# Fitting a minibinder to the helical face of a CheY-like receiver domain

The surface covered by this binder lay along one helix of the target, where leucine, valine and methionine side chains formed a nonpolar patch edged by acidic residues. Beside it ran a loop bearing a proline, a tyrosine and an arginine. The target was a CheY chemotaxis protein or CheY-like receiver (REC) domain from Alphaproteobacteria, and the binder was a 73-residue minibinder with three helices.

Target sequence: MSGLPGCRVLLVEDESLVAMMAEDMLLDLGCEVVVAMRLEQALAQARTQPFDLAVLDVNLGEARSYPVADLLRQTGVPFLFATGYGRRGVDPAYQAAPVMQKPYRMAELEALLAGLLADGATDPATTAGRTACRCREPDDGASRFRADPAP

Starting binder: SFEYRYPSFFEAIKEYLKEAVENEEDEEEIKEKMLRRARRIYKRFSKENPGDAEELYKYIAQYILKKLKELLQ

Structure prediction before any mutation:
Amino acid sequence: MSGLPGCRVLLVEDESLVAMMAEDMLLDLGCEVVVAMRLEQALAQARTQPFDLAVLDVNLGEARSYPVADLLRQTGVPFLFATGYGRRGVDPAYQAAPVMQKPYRMAELEALLAGLLADGATDPATTAGRTACRCREPDDGASRFRADPAP
Amino acid sequence: SFEYRYPSFFEAIKEYLKEAVENEEDEEEIKEKMLRRARRIYKRFSKENPGDAEELYKYIAQYILKKLKELLQ
């Protein structure tokens, strides 16, 4: 039902022991986890690796994780926020994202992440029926050889 | 104390223990899972912070045992 086993999760949390605890919970749920403890590290990971989900602490010391949320939204990766202040700690511009109140609870993480994963799988844009399959050999029956441009 | 140095972490431990007790998990199973988690955390933390790791691990283990007894009382 949850679909979480095998998922690759970006965990953004700046306190090392809290991050290790949350990572352990995600590992117990069967996820693969990449931990980023600072904003720039999180951005670099999100740009260079594929993720199925993300868990974003709102506060990262003096920085906020919203730039990570923006990048994940642009790349279609669902995410949730974690905050010590519940929803009040999240900028209203991000009201659509689920919010959990810290401390992390394994049952709540599982429920919220599973919900995000299910919603992402039914994204209406991906069900628009666009078959972008260009598997056909472009011109087996027609010789249109030209010198390709340099790569 | 370590609890003042890492308040969010110990709050997470406390919340996990409360949830496990509320779900009527067996006391020995709760203890075993949390001590195993503490050992994994110790292993990783000691690579980055070798000066504090063993003292922190002992503190976490004692905290788990004490808090669990309080919750079951």
């Amino acid at each position: 039902m949850s679909g979480l086993p095998g998922c690759r999760v970006l965990l953004v949390e700046d306190e090392s022991l809290v991050a290790m605890m949350a990572e352990d919970m995600l590992l117990d749920l069967g996820c693969e986890v990449v931990v980023a403890m600072r904003l720039e590290q999180a951005l670099a990971q999100a740009r260079t690796q594929p993720f199925d989900l993300a868990v974003l602490d709102v506060n990262l010391g003096e920085a906020r994780s919203y730039p990570v949320a923006d990048l994940l939204r642009q790349t279609g990766v669902p995410f949730l926020f974690a905050t010590g202040y519940g929803r009040r700690g999240v900028d209203p511009a991000y009201q659509a994202a689920p919010v959990m109140q810290k401390p992390y609870r394994m049952a709540e993480l599982e429920a919220l992440l599973a919900g995000l994963l299910a919603d992402g799988a039914t994204d209406p844009a991906t069900t628009a029926g666009r078959t972008a399959c260009r598997c056909r050999e472009p011109d087996d029956g027609a010789s249109r050889f030209r010198a390709d441009p340099a790569p | 104390s370590f609890e003042y140095r890492y308040p969010s972490f110990f709050e997470a431990i406390k919340e996990y223990l409360k949830e496990a007790v509320e779900n009527e998990e067996d006391e020995e199973e709760i203890k075993e899972k949390m001590l195993r988690r503490a050992r994994r955390i110790y292993k990783r933390f000691s690579k980055e912070n070798p000066g504090d790791a063993e003292e922190l691990y002992k503190y976490i283990a004692q905290y788990i045992l004490k808090k669990l007894k309080e919750l079951l009382q």

All structures were predicted, and each effect came from comparing the scores of modelled interfaces, with nothing measured.

At the start, binder residues Tyr6, Phe9, Ile13, Ile41, Phe45 and Leu56 covered the target's Leu17, Met20 and Met21. Arginines on binder helix 2 paired with the target's Glu23, Asp24 and Asp28, while glutamates on helix 1 reached its Arg105. Each mutant was made from, and compared with, the best design so far, called the baseline. Swaps always refer to binder residues.

## Helix 1 and the supporting scaffold

Ala12→Phe was expected to enhance affinity. The alanine, in helix 1, had only grazed the target's Met21 and Pro103, whereas the ring lay against Val18, Met21, Ala22, Met25, Pro103 and Tyr104. It probably filled a nonpolar hollow between the target's helix and loop. Binder Glu19 also began to pack against target Arg105, and this mutant became the baseline.

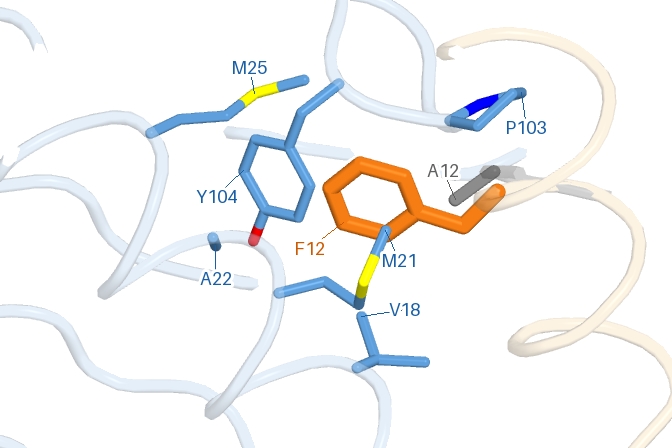
Ala12→Phe among target Val18, Met21, Ala22, Met25, Pro103 and Tyr104, with the old side chain gray, the new one orange and target residues blue. Throughout, dashed lines are the polar contacts of just the one model drawn; the description keeps to bonds found in a majority of the models.

Ile64→Val/Leu65→Val was superior by the score and was kept. Neither helix 3 position held a steady contact with the target before or after, although binder Glu15 gained packing against target Arg105. A small adjustment within the binder was possible, but the contacts did not explain the gain.

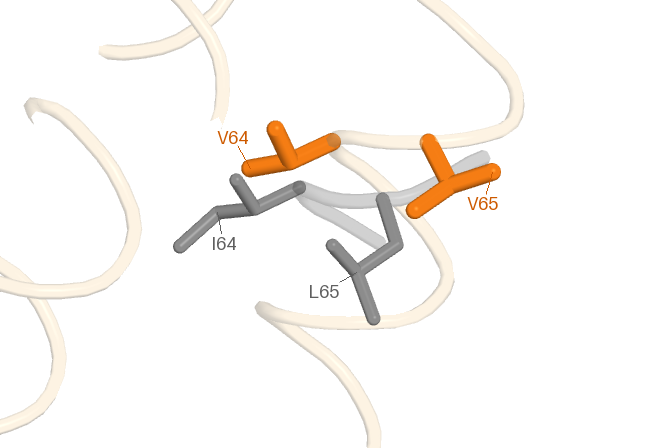
Ile64→Val/Leu65→Val, with no target residue close enough to be drawn.

Tyr6→Thr/Tyr16→Ala was expected to hurt. In the loop before helix 1, threonine still packed against target Leu17 as the tyrosine had. Position 16, however, gave up its contact with target Met21 and merely brushed Met25. Losing that aromatic cover was the likelier cause, though the swaps were not tested apart.

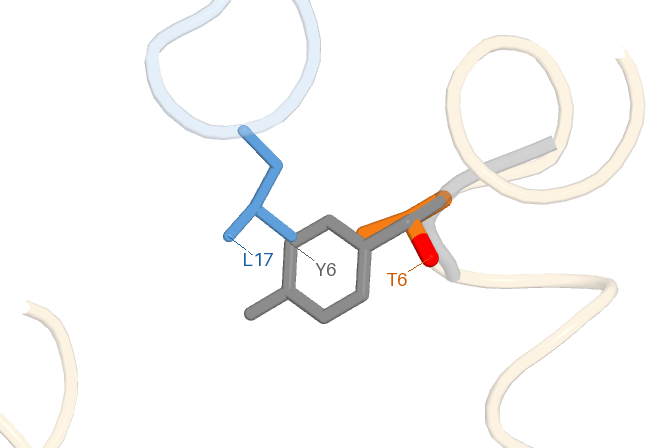
Tyr6→Thr beside target Leu17.

## The rim of the nonpolar patch

The score judged Glu22→Thr/Arg44→Lys inferior. In helix 1, threonine lost the glutamate's salt bridge to target Arg105. In helix 2, lysine still lay against target Met20 but dropped the bridge to Glu23, so keeping a positive charge had not preserved the pairing. Binder Glu15 also stopped packing against Arg105.

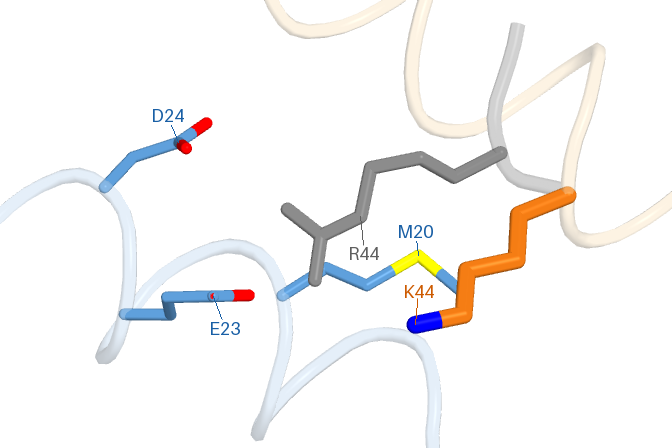
Arg44→Lys near target Met20, Glu23 and Asp24.

Phe12→Trp/Glu15→Gln was expected to reduce affinity sharply, and the complex could no longer be modelled with confidence. Tryptophan may have been too large for the hollow that phenylalanine occupied, while glutamine lacked the charge with which binder Glu15 had paired with target Arg105. Either could have contributed.

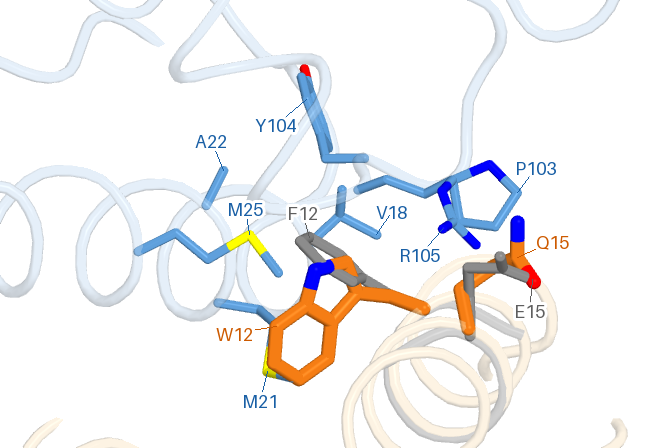
Phe12→Trp/Glu15→Gln laid onto the earlier design's pose, near target Val18, Met21, Met25, Pro103, Tyr104 and Arg105.

Asp26→Ser/Glu48→Val was expected to help, and it became the baseline. Position 26, in a loop, made no steady target contact in either form. In helix 2, Val48 lightly touched the target's Ser16 and Met20, where the glutamate had held no lasting contact. Binder Arg44 gained a salt bridge to target Asp24, and Phe45 regained packing on Met20. Shedding two negative charges may have suited this acidic surface.

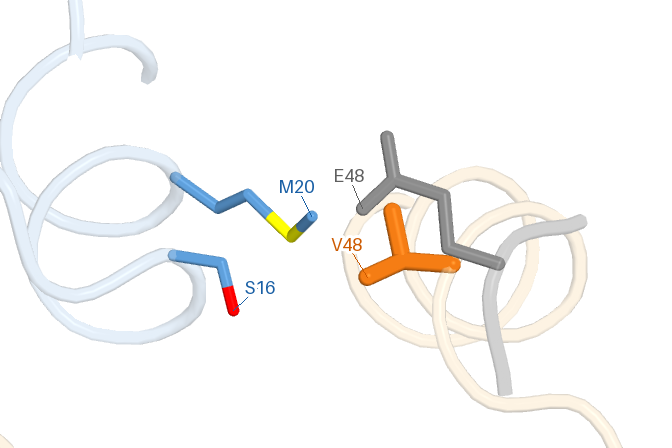
Glu48→Val near target Ser16 and Met20, with the old binder laid onto the new pose.

## Around the target's Leu17 and Met21

Phe45→Val, a single swap in helix 2, was inferior by the score. The ring had spanned the target's Leu17 and Met20, but valine scarcely reached Leu17. Three other contacts disappeared: binder Ile41 with target Met21, Arg44 with Asp24, and Leu56 with Leu17. The large side chain apparently helped seat its neighbors as well.

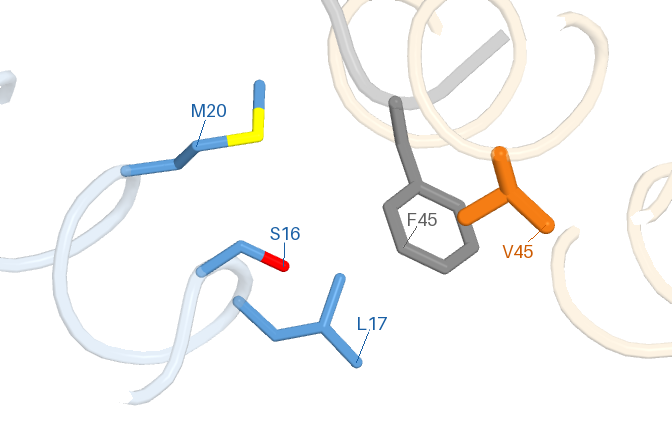
Phe45→Val beside target Ser16, Leu17 and Met20.

Ser8→Gly/Phe9→Asn was expected to hurt badly and yielded no reliable binding pose. At the start of helix 1, Ser8 had hydrogen-bonded to the target's Glu15, and Phe9 had rested on its Leu17 and Met21. Glycine removed the hydroxyl and tends to weaken helices, while asparagine offered a small polar group to a nonpolar surface.

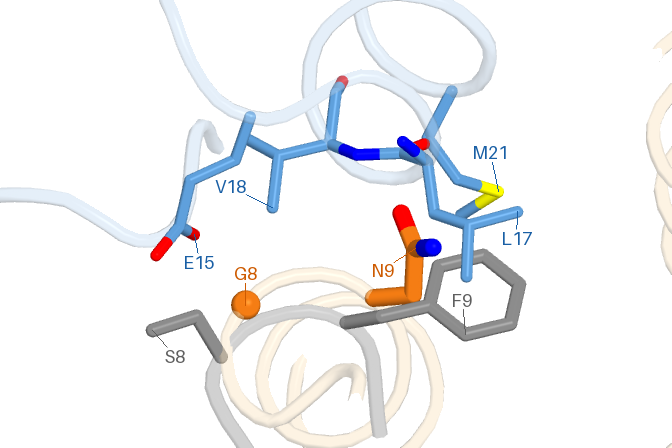
Ser8→Gly/Phe9→Asn laid onto the earlier design's pose, near target Glu15, Leu17, Val18 and Met21.

With Phe9→Glu/Leu56→Met, the design was far inferior by the score, and its placement became uncertain. Both original residues had packed against target Leu17, with Leu56 reaching it from helix 3. Burying a carboxylate on this patch would probably be costly, although the methionine's share could not be separated.

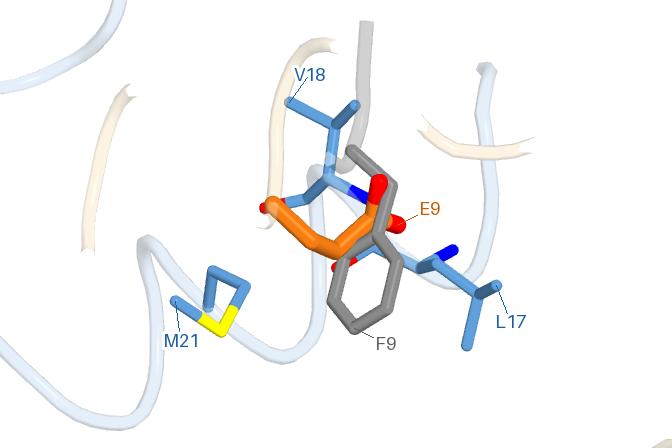
Phe9→Glu near target Leu17, Val18 and Met21.

A large drop in affinity was expected for Phe9→Lys/Arg40→Lys, which also lacked a trustworthy pose. Lysine at position 9 brought a charge to the target's Leu17 and Met21, where a positive group seemed no more suitable than a negative one. The helix 2 swap may also have disturbed Arg40's salt bridge to target Asp24.

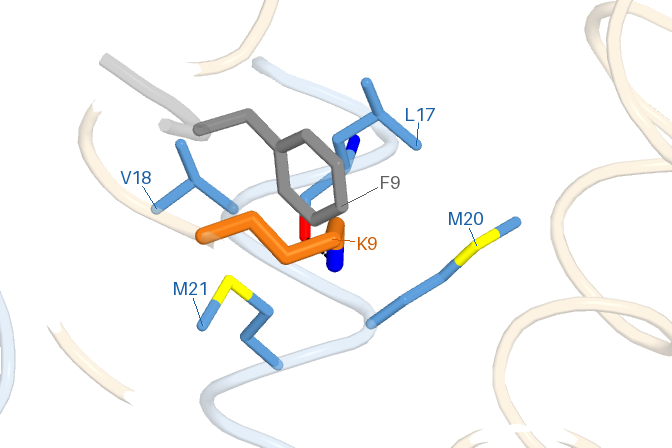
Phe9→Lys near target Leu17, Val18, Met20 and Met21.

Ser8→Asp/Glu19→Met was much inferior by the score, with no dependable model of the complex. Aspartate put a negative charge where serine had bonded to the target's Glu15, inviting repulsion. Farther along helix 1, Glu19 had packed against target Arg105 and Met106 and hydrogen-bonded to the backbone of Met106 and Ala107. Methionine was poorly equipped to replace those bonds.

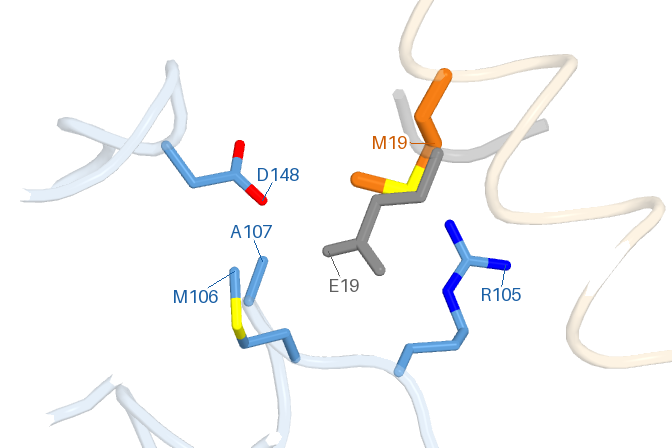
Glu19→Met near target Arg105, Met106, Ala107 and Asp148.

Phe9→Leu alone was expected to reduce affinity greatly, and the binder could not be placed confidently. Because leucine is also nonpolar, this result suggested that covering the target's Leu17 and Met21 depended on the ring's size or flat shape. Losing Phe9 could therefore have been enough to explain the three earlier mutants that replaced it.

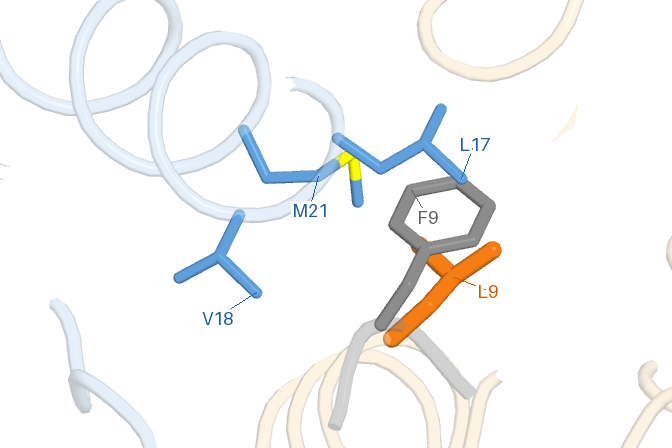
Phe9→Leu near target Leu17, Val18 and Met21.

## The acidic edge and the target's loop

Arg40→Phe/Phe45→Met was expected to hurt. Phe40 traded the salt bridge to target Asp24 for packing against Met20, Glu23, Asp24 and Leu27, while Met45 kept no steady contact. Binder Glu19 gained a bridge to target Arg105, and Arg37 reached Met25. However, binder Phe12, Glu15 and Tyr16 lost packing against target Ala22, Arg105 and Met21, respectively. The new contacts apparently did not make up for those lost.

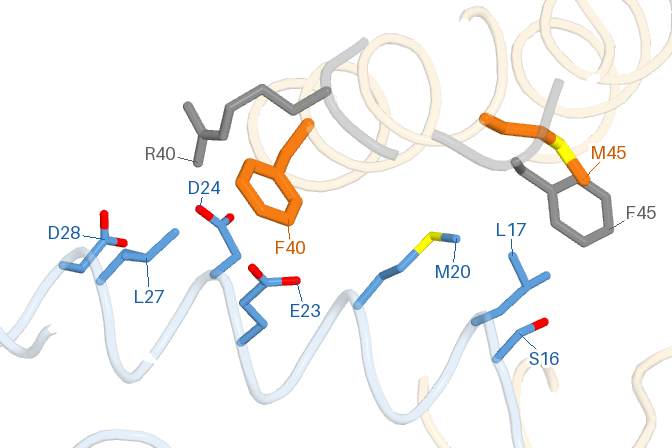
Arg40→Phe/Phe45→Met near target Leu17, Met20, Glu23, Asp24 and Leu27.

By the score, Glu15→Gly was inferior. The binder's glutamate had lain against the target's Pro103 and Arg105 and formed a salt bridge with the latter. Glycine only skimmed Pro103 and may have loosened helix 1, although binder Arg37 picked up target Met25. The loss was smaller than with Phe12→Trp/Glu15→Gln, hinting that tryptophan had contributed there.

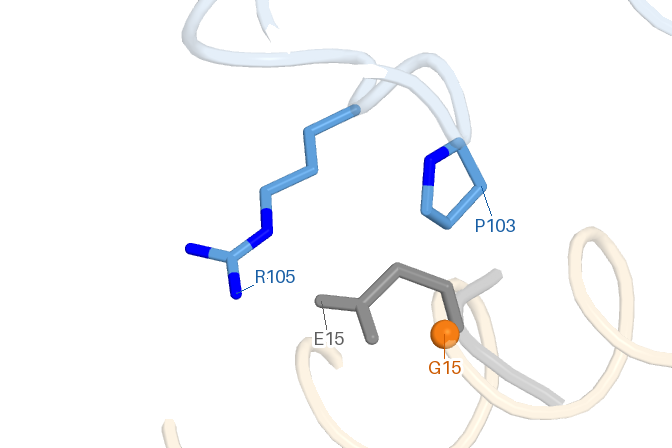
Glu15→Gly beside target Pro103 and Arg105.

Arg5→Lys/Phe12→Leu was expected to enhance affinity and took over as the baseline. Loop position 5 had no steady target contact with either residue. Leu12 retained the target's Val18, Met21, Met25, Pro103 and Tyr104, giving up only Ala22. Leucine may have fitted the hollow more comfortably, but the contacts did not show why the pair improved.

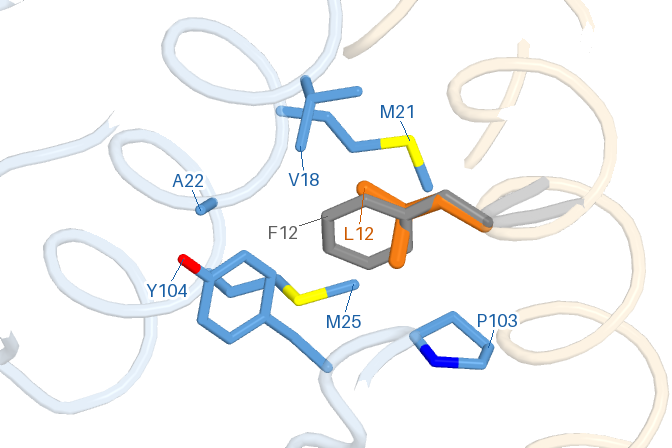
Phe12→Leu among target Val18, Met21, Ala22, Met25, Pro103 and Tyr104.

Arg37→Glu/Arg44→Gln was expected to hurt severely, leaving no credible pose. Arg37 had packed against target Met21 and Asp24, bonded to the Asp24 backbone, and formed salt bridges with Asp24 and Asp28. Arg44 had lain against target Met20 and bridged Glu23 and Asp24. Reversing one charge and removing the other probably turned helix 2's attraction to this edge into repulsion.

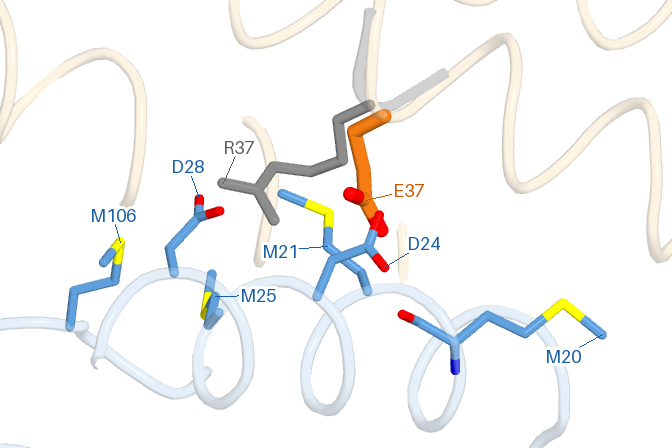
Arg37→Glu laid onto the earlier design's pose, near target Met21, Asp24, Met25 and Asp28.

The score placed Leu12→Asp/Met34→Leu far below the baseline. Asp12 kept only target Pro103 from the hollow, and Leu34, in helix 2, lost the methionine's contact with target Met21. Binder Ile13 also left Met21, and Glu15 lost both its packing and its bridge to target Arg105, although Glu19 gained a bridge there. A charge in the nonpolar hollow was the likeliest cause.

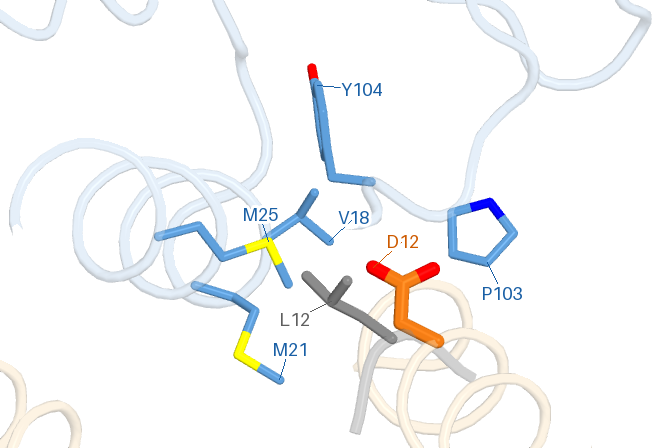
Leu12→Asp near target Val18, Met21, Met25, Pro103 and Tyr104.

Glu11→Ala/Val48→Ile was expected to leave affinity about the same, so the baseline stayed. Position 11 in helix 1 only grazed target Pro103 in either form, as position 48 did Ser16 and Met20. Both seemed peripheral enough to tolerate these swaps.

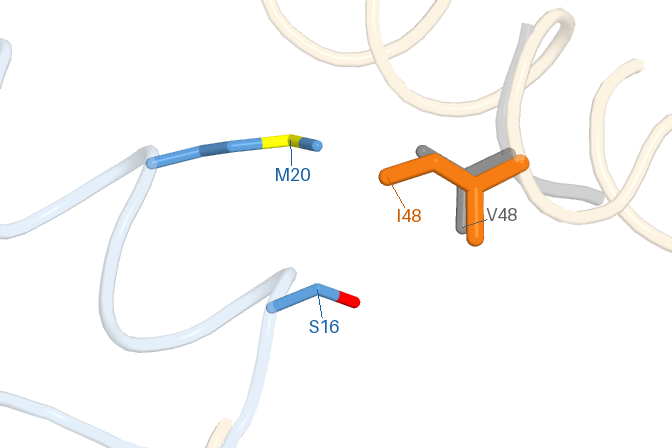
Val48→Ile near target Ser16 and Met20.

## The interface as a whole

The best design overall carried Arg5→Lys/Ala12→Leu/Asp26→Ser/Glu48→Val/Ile64→Val/Leu65→Val. It was far superior to the start by the score, and its interface was predicted with confidence.

Final binder: SFEYKYPSFFELIKEYLKEAVENEESEEEIKEKMLRRARRIYKRFSKVNPGDAEELYKYIAQYVVKKLKELLQ

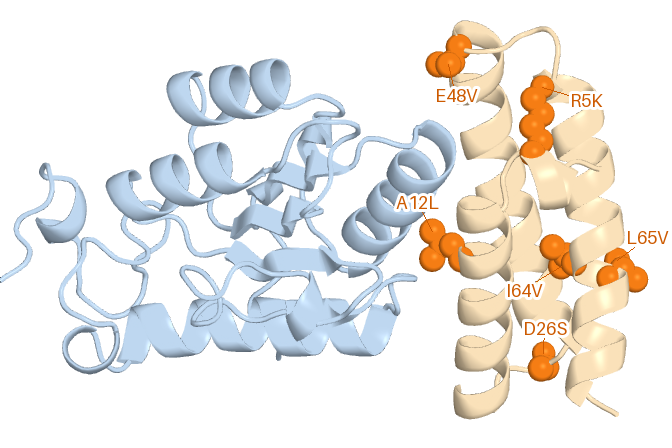
The whole final complex, with the target pale blue, the binder pale orange and side chains that differ from the start as orange spheres.

The predictions favored close nonpolar cover of the target's Leu17, Met20 and Met21. Phenylalanines at binder positions 9 and 45 were central, supported by Tyr6, Ile13, Tyr16, Met34, Ile41 and Leu56. At position 12, leucine or phenylalanine suited the hollow between the target's helix and loop.

Around that core, the models favored complementary polar groups: binder Arg37, Arg40 and Arg44 facing target Glu23, Asp24 and Asp28; binder Glu15 and Glu22 pairing with target Arg105; Glu19 bonding to the backbone of target Met106 and Ala107; and Ser8 meeting target Glu15. Much of this support came from paired swaps and was therefore less certain for any one residue. The changes to avoid, by these predictions, were replacing either central phenylalanine, placing a charge at position 9 or 12, crowding position 12 with tryptophan, and stripping or reversing the charges along the rim.